The target was a phosphopantetheine-binding protein from Actinomyces israelii, possibly a single domain of it, with the sequence: MKEAEVSELRAHAQKRFDLVGRVTEMLIDGLDLPDDPARVDPDQPLFGRGLELDSLDTLEIVSLIDEEYSVTLEDTPAAFGSINKIVDQLCDRRS

The starting binder was a nanobody of 112 residues: EVQLVESGGGLVQAGGSLRLSCVASGIFGGPVVMAWYRQPPGNERDWVATIRVRTTNYADSVKGRFTVSRDNAKNTLYLQMNSLEPEDTATYYCWDKWSDIWGQGTLVTVSS

Computed backbone of the complex, before any changes:
Amino acid sequence: MKEAEVSELRAHAQKRFDLVGRVTEMLIDGLDLPDDPARVDPDQPLFGRGLELDSLDTLEIVSLIDEEYSVTLEDTPAAFGSINKIVDQLCDRRS
Amino acid sequence: EVQLVESGGGLVQAGGSLRLSCVASGIFGGPVVMAWYRQPPGNERDWVATIRVRTTNYADSVKGRFTVSRDNAKNTLYLQMNSLEPEDTATYYCWDKWSDIWGQGTLVTVSS
Repeated sequence: MKEAEVSELRAHAQKRFDLVGRVTEMLIDGLDLPDDPARVDPDQPLFGRGLELDSLDTLEIVSLIDEEYSVTLEDTPAAFGSINKIVDQLCDRRS
Repeated sequence: EVQLVESGGGLVQAGGSLRLSCVASGIFGGPVVMAWYRQPPGNERDWVATIRVRTTNYADSVKGRFTVSRDNAKNTLYLQMNSLEPEDTATYYCWDKWSDIWGQGTLVTVSS
């Protein structure tokens, strides 16, 4: 793999890593959750045994994402399964 | 890479006002938790204020005089400083919690 191609892959990965981290921080802080954002697995479930969110939290998540990114999240189980699912929507909508 | 650049510092008379800006670049996803600190001449860096998603917090010494705000469209953090006192003389720094990056600082001098 060429050095330039490795550098581009690293930059893309860093951009996604930053976005995942900042979305996690925003949800933890904005929903006043006790979790440490640095310890949250971005693939863990948001609801149930994961972050223990409920359906009312969905409304606040949509609000936070719209305020920060000007993106309207789909209100579907696939869109809200995990932090990574939310970030996937952000990358698709902002690209 | 994340970069924070403060501006707006200068010389002001006691009782006056200044507004500091901190422009953030290289932040993918936008800033979430950020803070202002200050370092008086010859002293350690002291916490001034923190802005979070829904709340703000202030050091007792600045409550009622300083207001932190942000403009997400410009990735800019502001510190409005009113009723300035000579004890507010310091280099003011902004800080981004997630990246743990500091700005280079902007000097505020309050004369009596």

The site was a helical surface where the target's basic Lys15 and Arg22 and nonpolar Met26 lay among acidic residues, including Asp18, Glu25, Asp29, Glu60 and Glu68. The nanobody engaged it with all three CDR loops and the framework residue Asn72. Numbering runs sequentially along each chain, and every substitution was made in the binder. All structures and binding effects here are predictions, not measurements, and may be mistaken.

The first step, p.Val53Ala in CDR2, was computed to be strongly unfavorable. Valine had rested against the target's Met26, Asp29 and Gly30, with its backbone hydrogen-bonded to Asp29. The variant could not be placed reliably on the target, suggesting that a lone methyl group filled too little of this space.

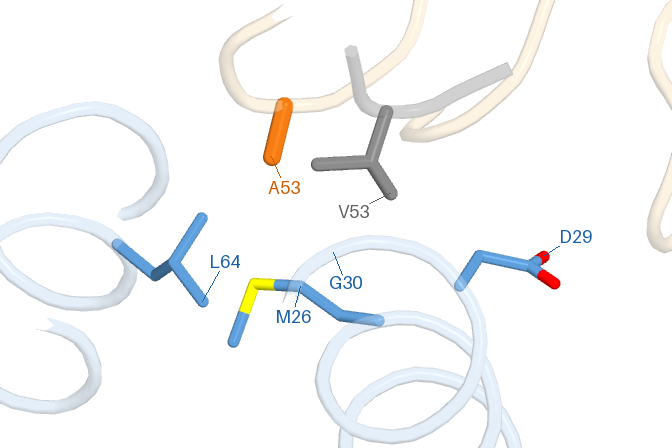
The p.Val53Ala substitution near target Met26, Asp29 and Gly30, with the old side chain gray, the new one orange and target residues blue. The close-ups each come from a single predicted structure, whose polar contacts are dashed; the text follows the consensus of the predictions, so the two can differ.

Next door, p.Arg54Phe was also computed to be strongly unfavorable. Arginine had formed salt bridges with the target's Glu60 and Glu67. Phenylalanine offers these carboxylates neither charge nor hydrogen bonds, which probably explains why no dependable complex emerged.

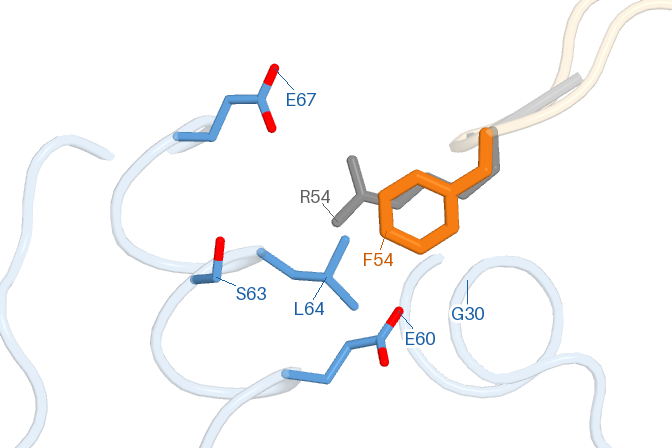
The p.Arg54Phe substitution beside target Glu60, Leu64 and Glu67.

In CDR1, p.Gly30Glu with p.Val33Lys was computed to be highly unfavorable. The binder's Gly30 had only grazed the target's Arg22 and Glu68, while Val33 lay against target Glu25. The binding mode became uncertain. Glutamate may have been repelled by Glu68, or lysine may have been too long for valine's place.

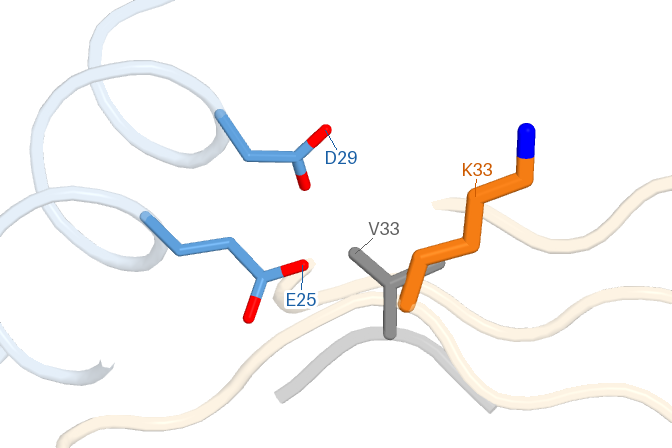
The p.Val33Lys substitution near target Glu25 and Asp29, overlaid on the earlier pose.

For p.Arg52Phe in CDR2, the computed effect was strongly unfavorable. Arginine had made a salt bridge with the target's Asp29, and the variant found no convincing orientation. A purely nonpolar ring presumably left that carboxylate without a partner.

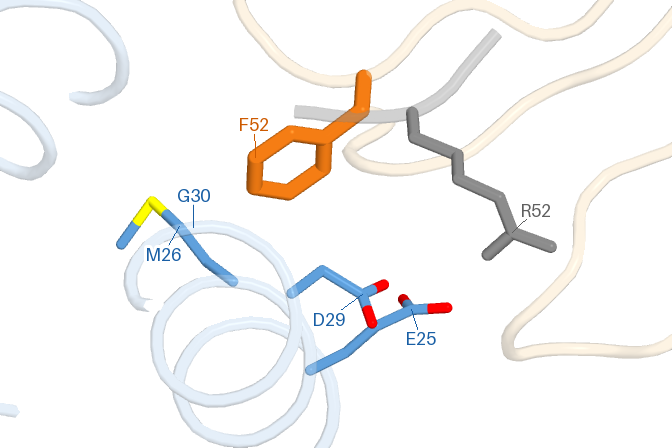
The p.Arg52Phe substitution near target Glu25, Met26 and Asp29.

Combining p.Ile27Tyr in CDR1 with p.Arg54Tyr was computed to be very unfavorable. Ile27 had leaned on the target's Arg22. No trustworthy geometry remained, and the loss of Arg54's salt bridges was a plausible cause, although the larger ring at position 27 could have contributed.

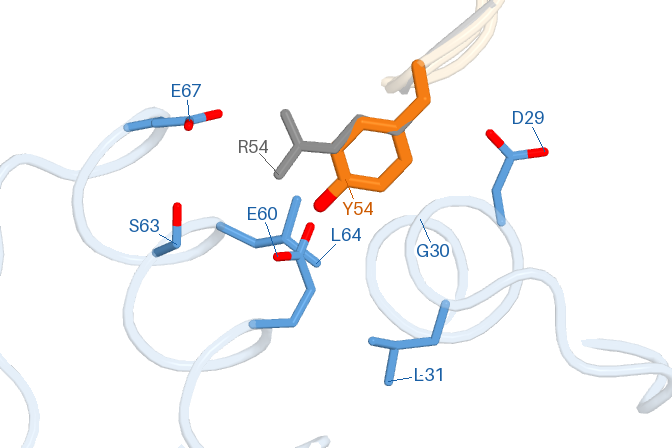
The p.Arg54Tyr substitution near target Glu60 and Glu67, overlaid on the earlier pose.

The pairing of p.Val53Pro with p.Asp96Glu in CDR3 was computed to be strongly unfavorable. Asp96 had formed a salt bridge with the target's Arg22; glutamate keeps the charge but reaches farther. Proline restricts the backbone and lacks an amide hydrogen, so it may have disturbed the hydrogen bond to target Asp29. Either could account for the poorly defined complex.

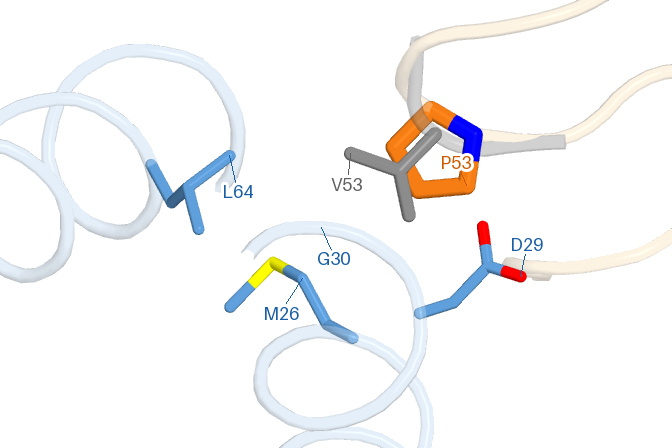
The p.Val53Pro substitution near target Met26, Asp29 and Gly30, overlaid on the earlier pose.

On its own, p.Gly30Tyr was computed to be favorable, and this variant replaced the starting design as the current lead. Where glycine had made little contact, tyrosine lay against the target's Glu68 and Tyr69 and formed a backbone hydrogen bond to Tyr69. The binder's Gly29 switched its own backbone bond from Tyr69 to target Asp18, while binder Val32 lost contact with Arg22. The ring apparently covered unused surface as the loop resettled.

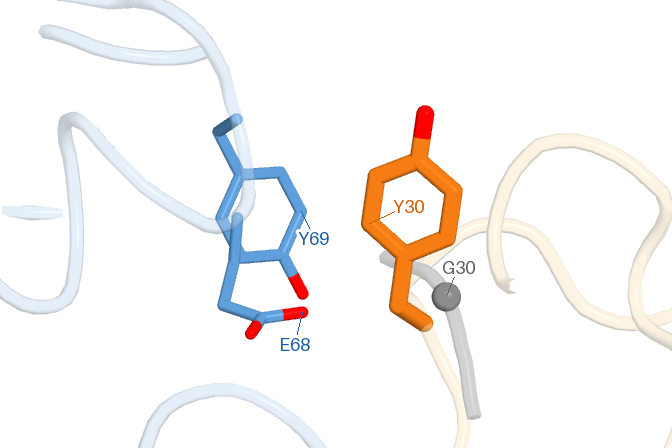
The p.Gly30Tyr substitution beside target Glu68 and Tyr69.

Made in this new background, p.Asp96Met was computed to be strongly unfavorable. Uncharged methionine could not preserve the salt bridge to the target's Arg22, and the variant had no reliable placement. The charge pair therefore seemed important in anchoring CDR3.

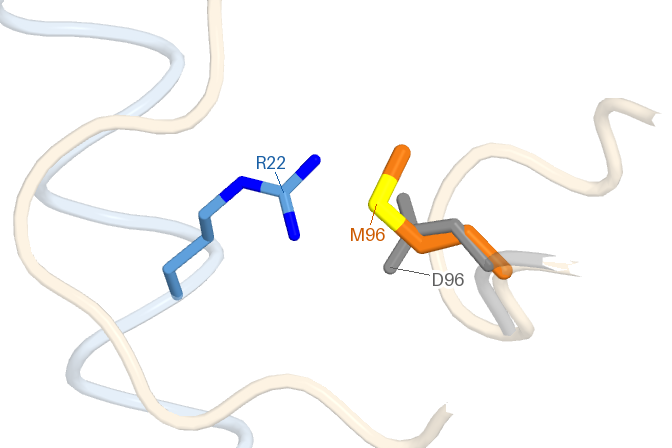
The p.Asp96Met substitution near target Arg22, overlaid on the earlier pose.

Together, p.Arg52Tyr and p.Val53Asn were computed to be highly unfavorable. Both original residues had gripped the target's Asp29, and the complex became uncertain without them. The step removed a positive charge and put a polar amide near target Met26, so the two effects could not be separated.

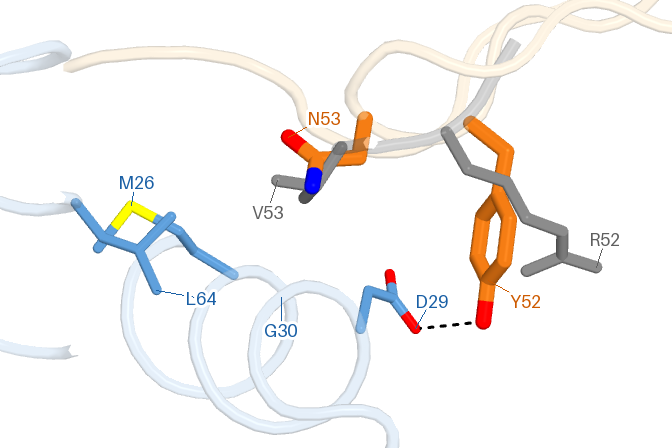
The p.Val53Asn and p.Arg52Tyr substitutions near target Met26, Asp29 and Gly30.

The next step joined p.Arg54Gln to p.Trp98Tyr in CDR3 and was computed to be unfavorable. Glutamine replaced the salt bridges with hydrogen bonds to the target's Glu60 and the backbone of target Gly30. Tryptophan had spanned the target's Gly21, Arg22, Glu25, Pro37 and Ala38, whereas tyrosine reached only Gly21 and Arg22. Binder Gly29 also lost its bond to Asp18. Weaker charge pairing and reduced coverage may both have mattered.

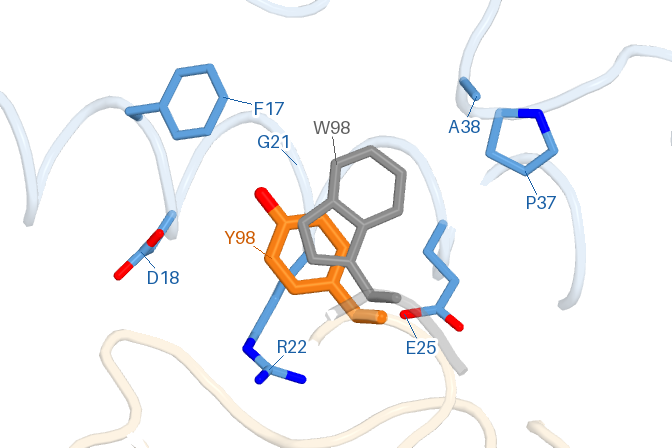
The p.Trp98Tyr substitution near target Gly21, Arg22, Glu25, Pro37 and Ala38.

Introducing p.Tyr30His and p.Arg52His was computed to be favorable, and both were carried into the current lead. His30 kept the contact and backbone bond with the target's Tyr69, and hydrogen-bonded to the backbone of target Glu68. His52 stayed against target Asp29, with a hydrogen bond replacing the salt bridge. Unlike phenylalanine, histidine combines a compact ring with polar nitrogens, which may have suited position 52, though neither substitution could be credited alone.

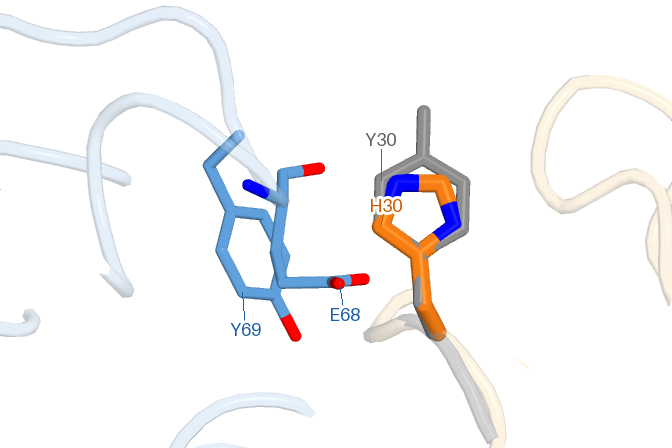
The p.Tyr30His substitution beside target Glu68 and Tyr69.

In CDR1, p.Ile27Leu with p.Phe28Gly was computed to be favorable, and the current lead took up both. Leucine retained the contact with the target's Arg22 and added a backbone hydrogen bond to target Lys15. Glycine gave up phenylalanine's packing against Lys15 and Asp18 but kept the backbone bond to Asp18. A more flexible loop may have presented its backbone better, although the contacts did not fully explain the gain.

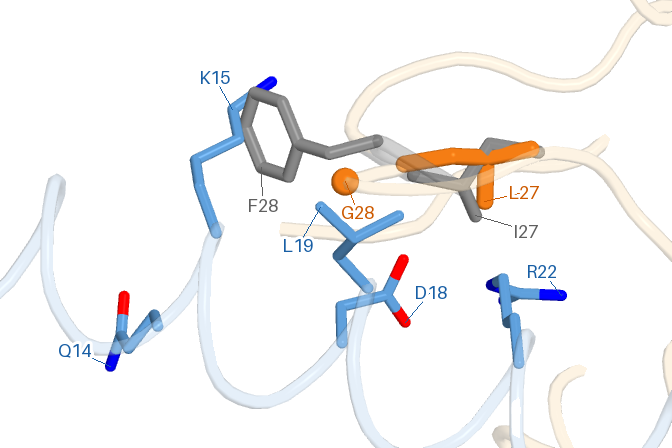
The p.Phe28Gly and p.Ile27Leu substitutions near target Lys15, Asp18 and Arg22.

Further along the loop, p.Gly29Val with p.His30Gly was computed to be strongly unfavorable. Gly29 had bonded through its backbone to the target's Asp18, and His30 had lain against target Tyr69. No credible arrangement was found, perhaps because valine restricted the turn or because the ring was gone.

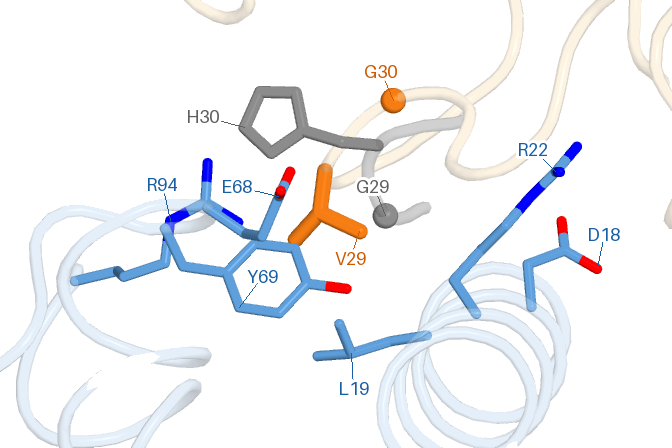
The p.Gly29Val and p.His30Gly substitutions near target Asp18, Glu68 and Tyr69.

The computed result of p.His30Asp with p.Val33Arg was very unfavorable. The step removed the ring beside the target's Tyr69 and the valine against its Glu25 and Asp29, leaving the docking uncertain. As with the earlier glutamate and lysine pair, an acid near target Glu68 or a long side chain at position 33 could have been responsible.

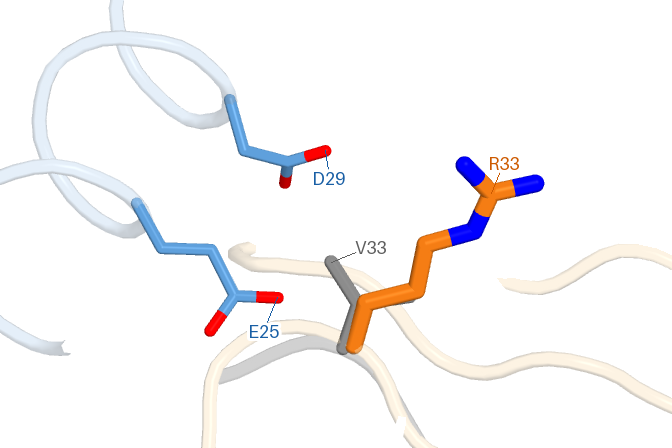
The p.Val33Arg substitution near target Glu25 and Asp29, overlaid on the earlier pose.

With p.Leu27Lys and p.Val53Met, the computed effect was strongly unfavorable. Lysine brought positive charge to a position touching the target's Arg22, and methionine lengthened the side chain beside target Met26. Repulsion or crowding might explain the unresolved binding mode.

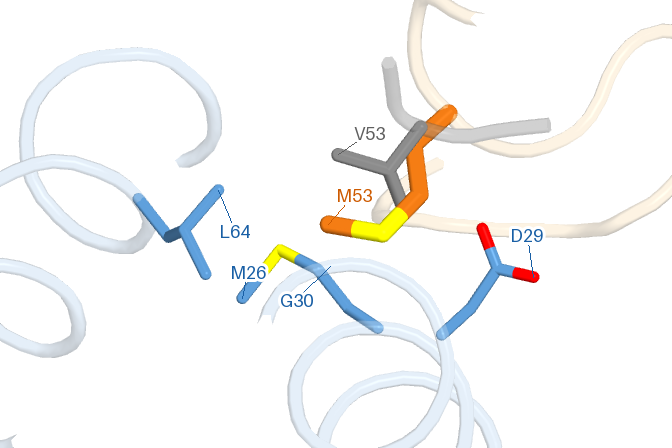
The p.Val53Met substitution near target Met26, Asp29 and Gly30, overlaid on the earlier pose.

A double substitution in CDR1, p.Val32Tyr and p.Val33Tyr, was computed to be highly unfavorable. The valines had sat against the target's Glu25, Met26 and Asp29. The variant lacked a well-defined fit, plausibly because there was too little room for the rings.

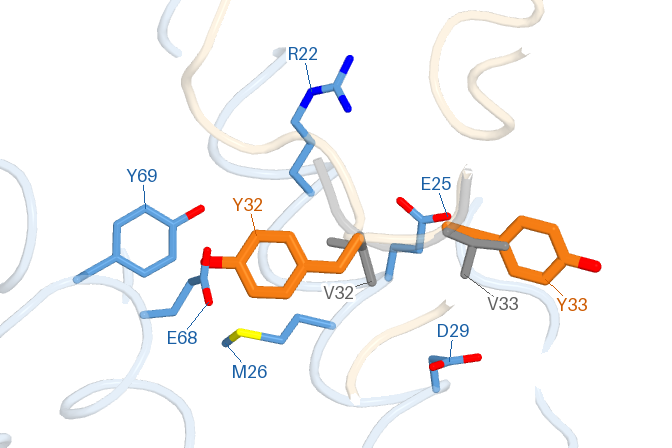
The p.Val32Tyr and p.Val33Tyr substitutions near target Glu25, Met26 and Asp29, overlaid on the earlier pose.

Pairing p.Val32Ile with p.Arg54Asn was computed to be strongly unfavorable. Isoleucine added a carbon beside the target's Glu25 and Met26, while short, neutral asparagine could not retain the salt bridge to target Glu60. The uncertain complex fitted the pattern at position 54, but crowding by isoleucine could not be excluded.

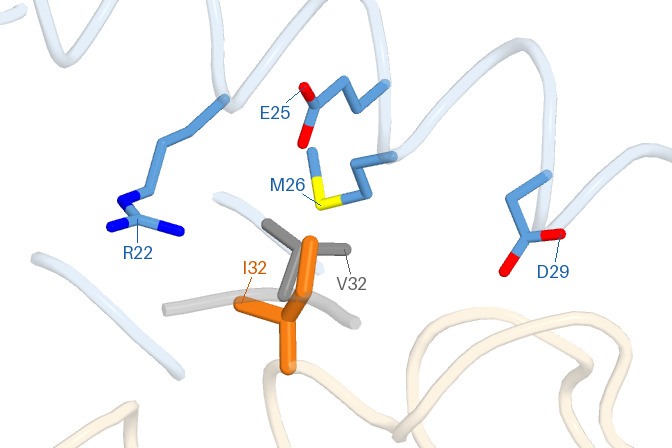
The p.Val32Ile substitution near target Glu25 and Met26.

The combination of p.Leu27Asp and p.Ser99Asn in CDR3 was computed to be very unfavorable. Leu27 had rested on the target's Arg22, which Ser99 only brushed. Aspartate might have complemented that arginine, yet no reliable complex formed in the model. Leucine's nonpolar surface may have mattered more than charge, though the role of asparagine was unknown.

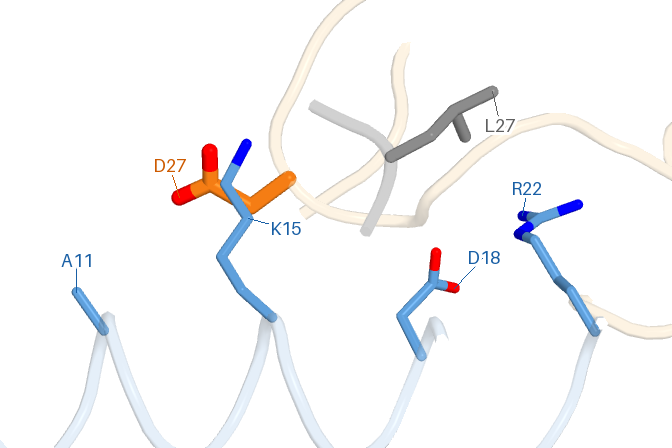
The p.Leu27Asp substitution near target Lys15, Asp18 and Arg22, overlaid on the earlier pose.

Together, p.Leu27Glu and p.Val53Asn were computed to be strongly unfavorable. Polar groups replaced the aliphatic side chains that had touched the target's Arg22 and Met26, respectively, and the variant could not be positioned with assurance. Either loss of nonpolar contact could have been the cause.

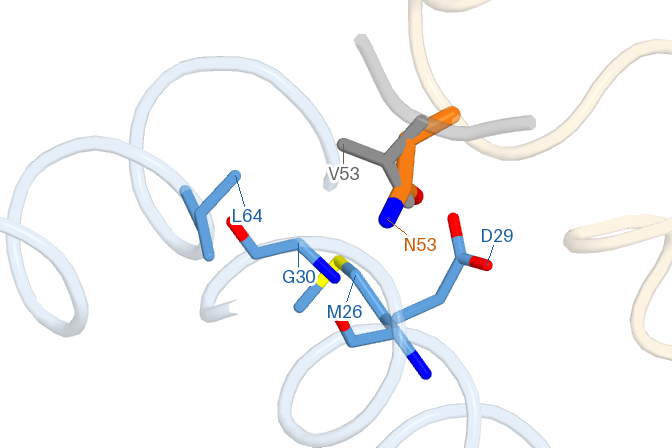
The p.Val53Asn substitution near target Met26, Asp29 and Gly30, overlaid on the earlier pose.

The best design overall thus carried p.Ile27Leu, p.Phe28Gly, p.Gly30His and p.Arg52His. It was computed to be far more favorable than the start, with a confidently modelled interface. Its sequence was: EVQLVESGGGLVQAGGSLRLSCVASGLGGHPVVMAWYRQPPGNERDWVATIHVRTTNYADSVKGRFTVSRDNAKNTLYLQMNSLEPEDTATYYCWDKWSDIWGQGTLVTVSS

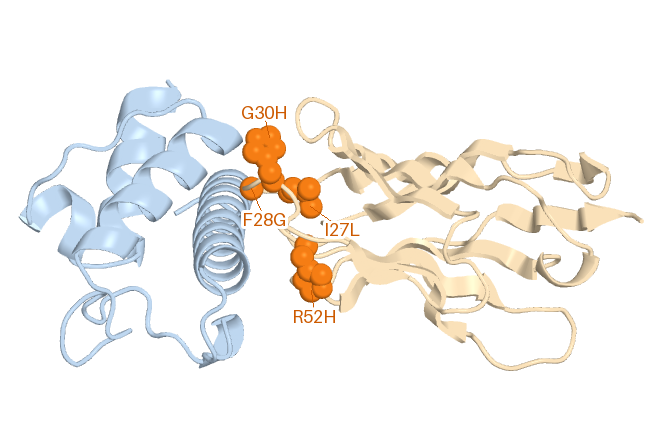
The final complex, with the target pale blue, the binder pale orange and side chains that differ from the start as orange spheres.

Against this target, the predictions favored a CDR1 with aliphatic leucine at position 27 against target Arg22, glycines at 28 and 29 offering backbone bonds to target Asp18, and a polar ring at 30 beside target Tyr69. They favored compact valines at binder positions 32, 33 and 53 along the helix bearing Glu25, Met26 and Asp29. Around this core, the preferred binder residues were His52 hydrogen-bonding to Asp29, Arg54 pairing with Glu60, Asp96 pairing with Arg22, and a broad Trp98 reaching Pro37 and Ala38.

The clearest things to avoid, each tested singly, were shrinking Val53 and placing nonpolar residues at 52, 54 or 96. Evidence from paired substitutions, and so less certain, also argued against charge at 27, acids at 30, bulkier side chains at 32 and 33, and a smaller ring at 98.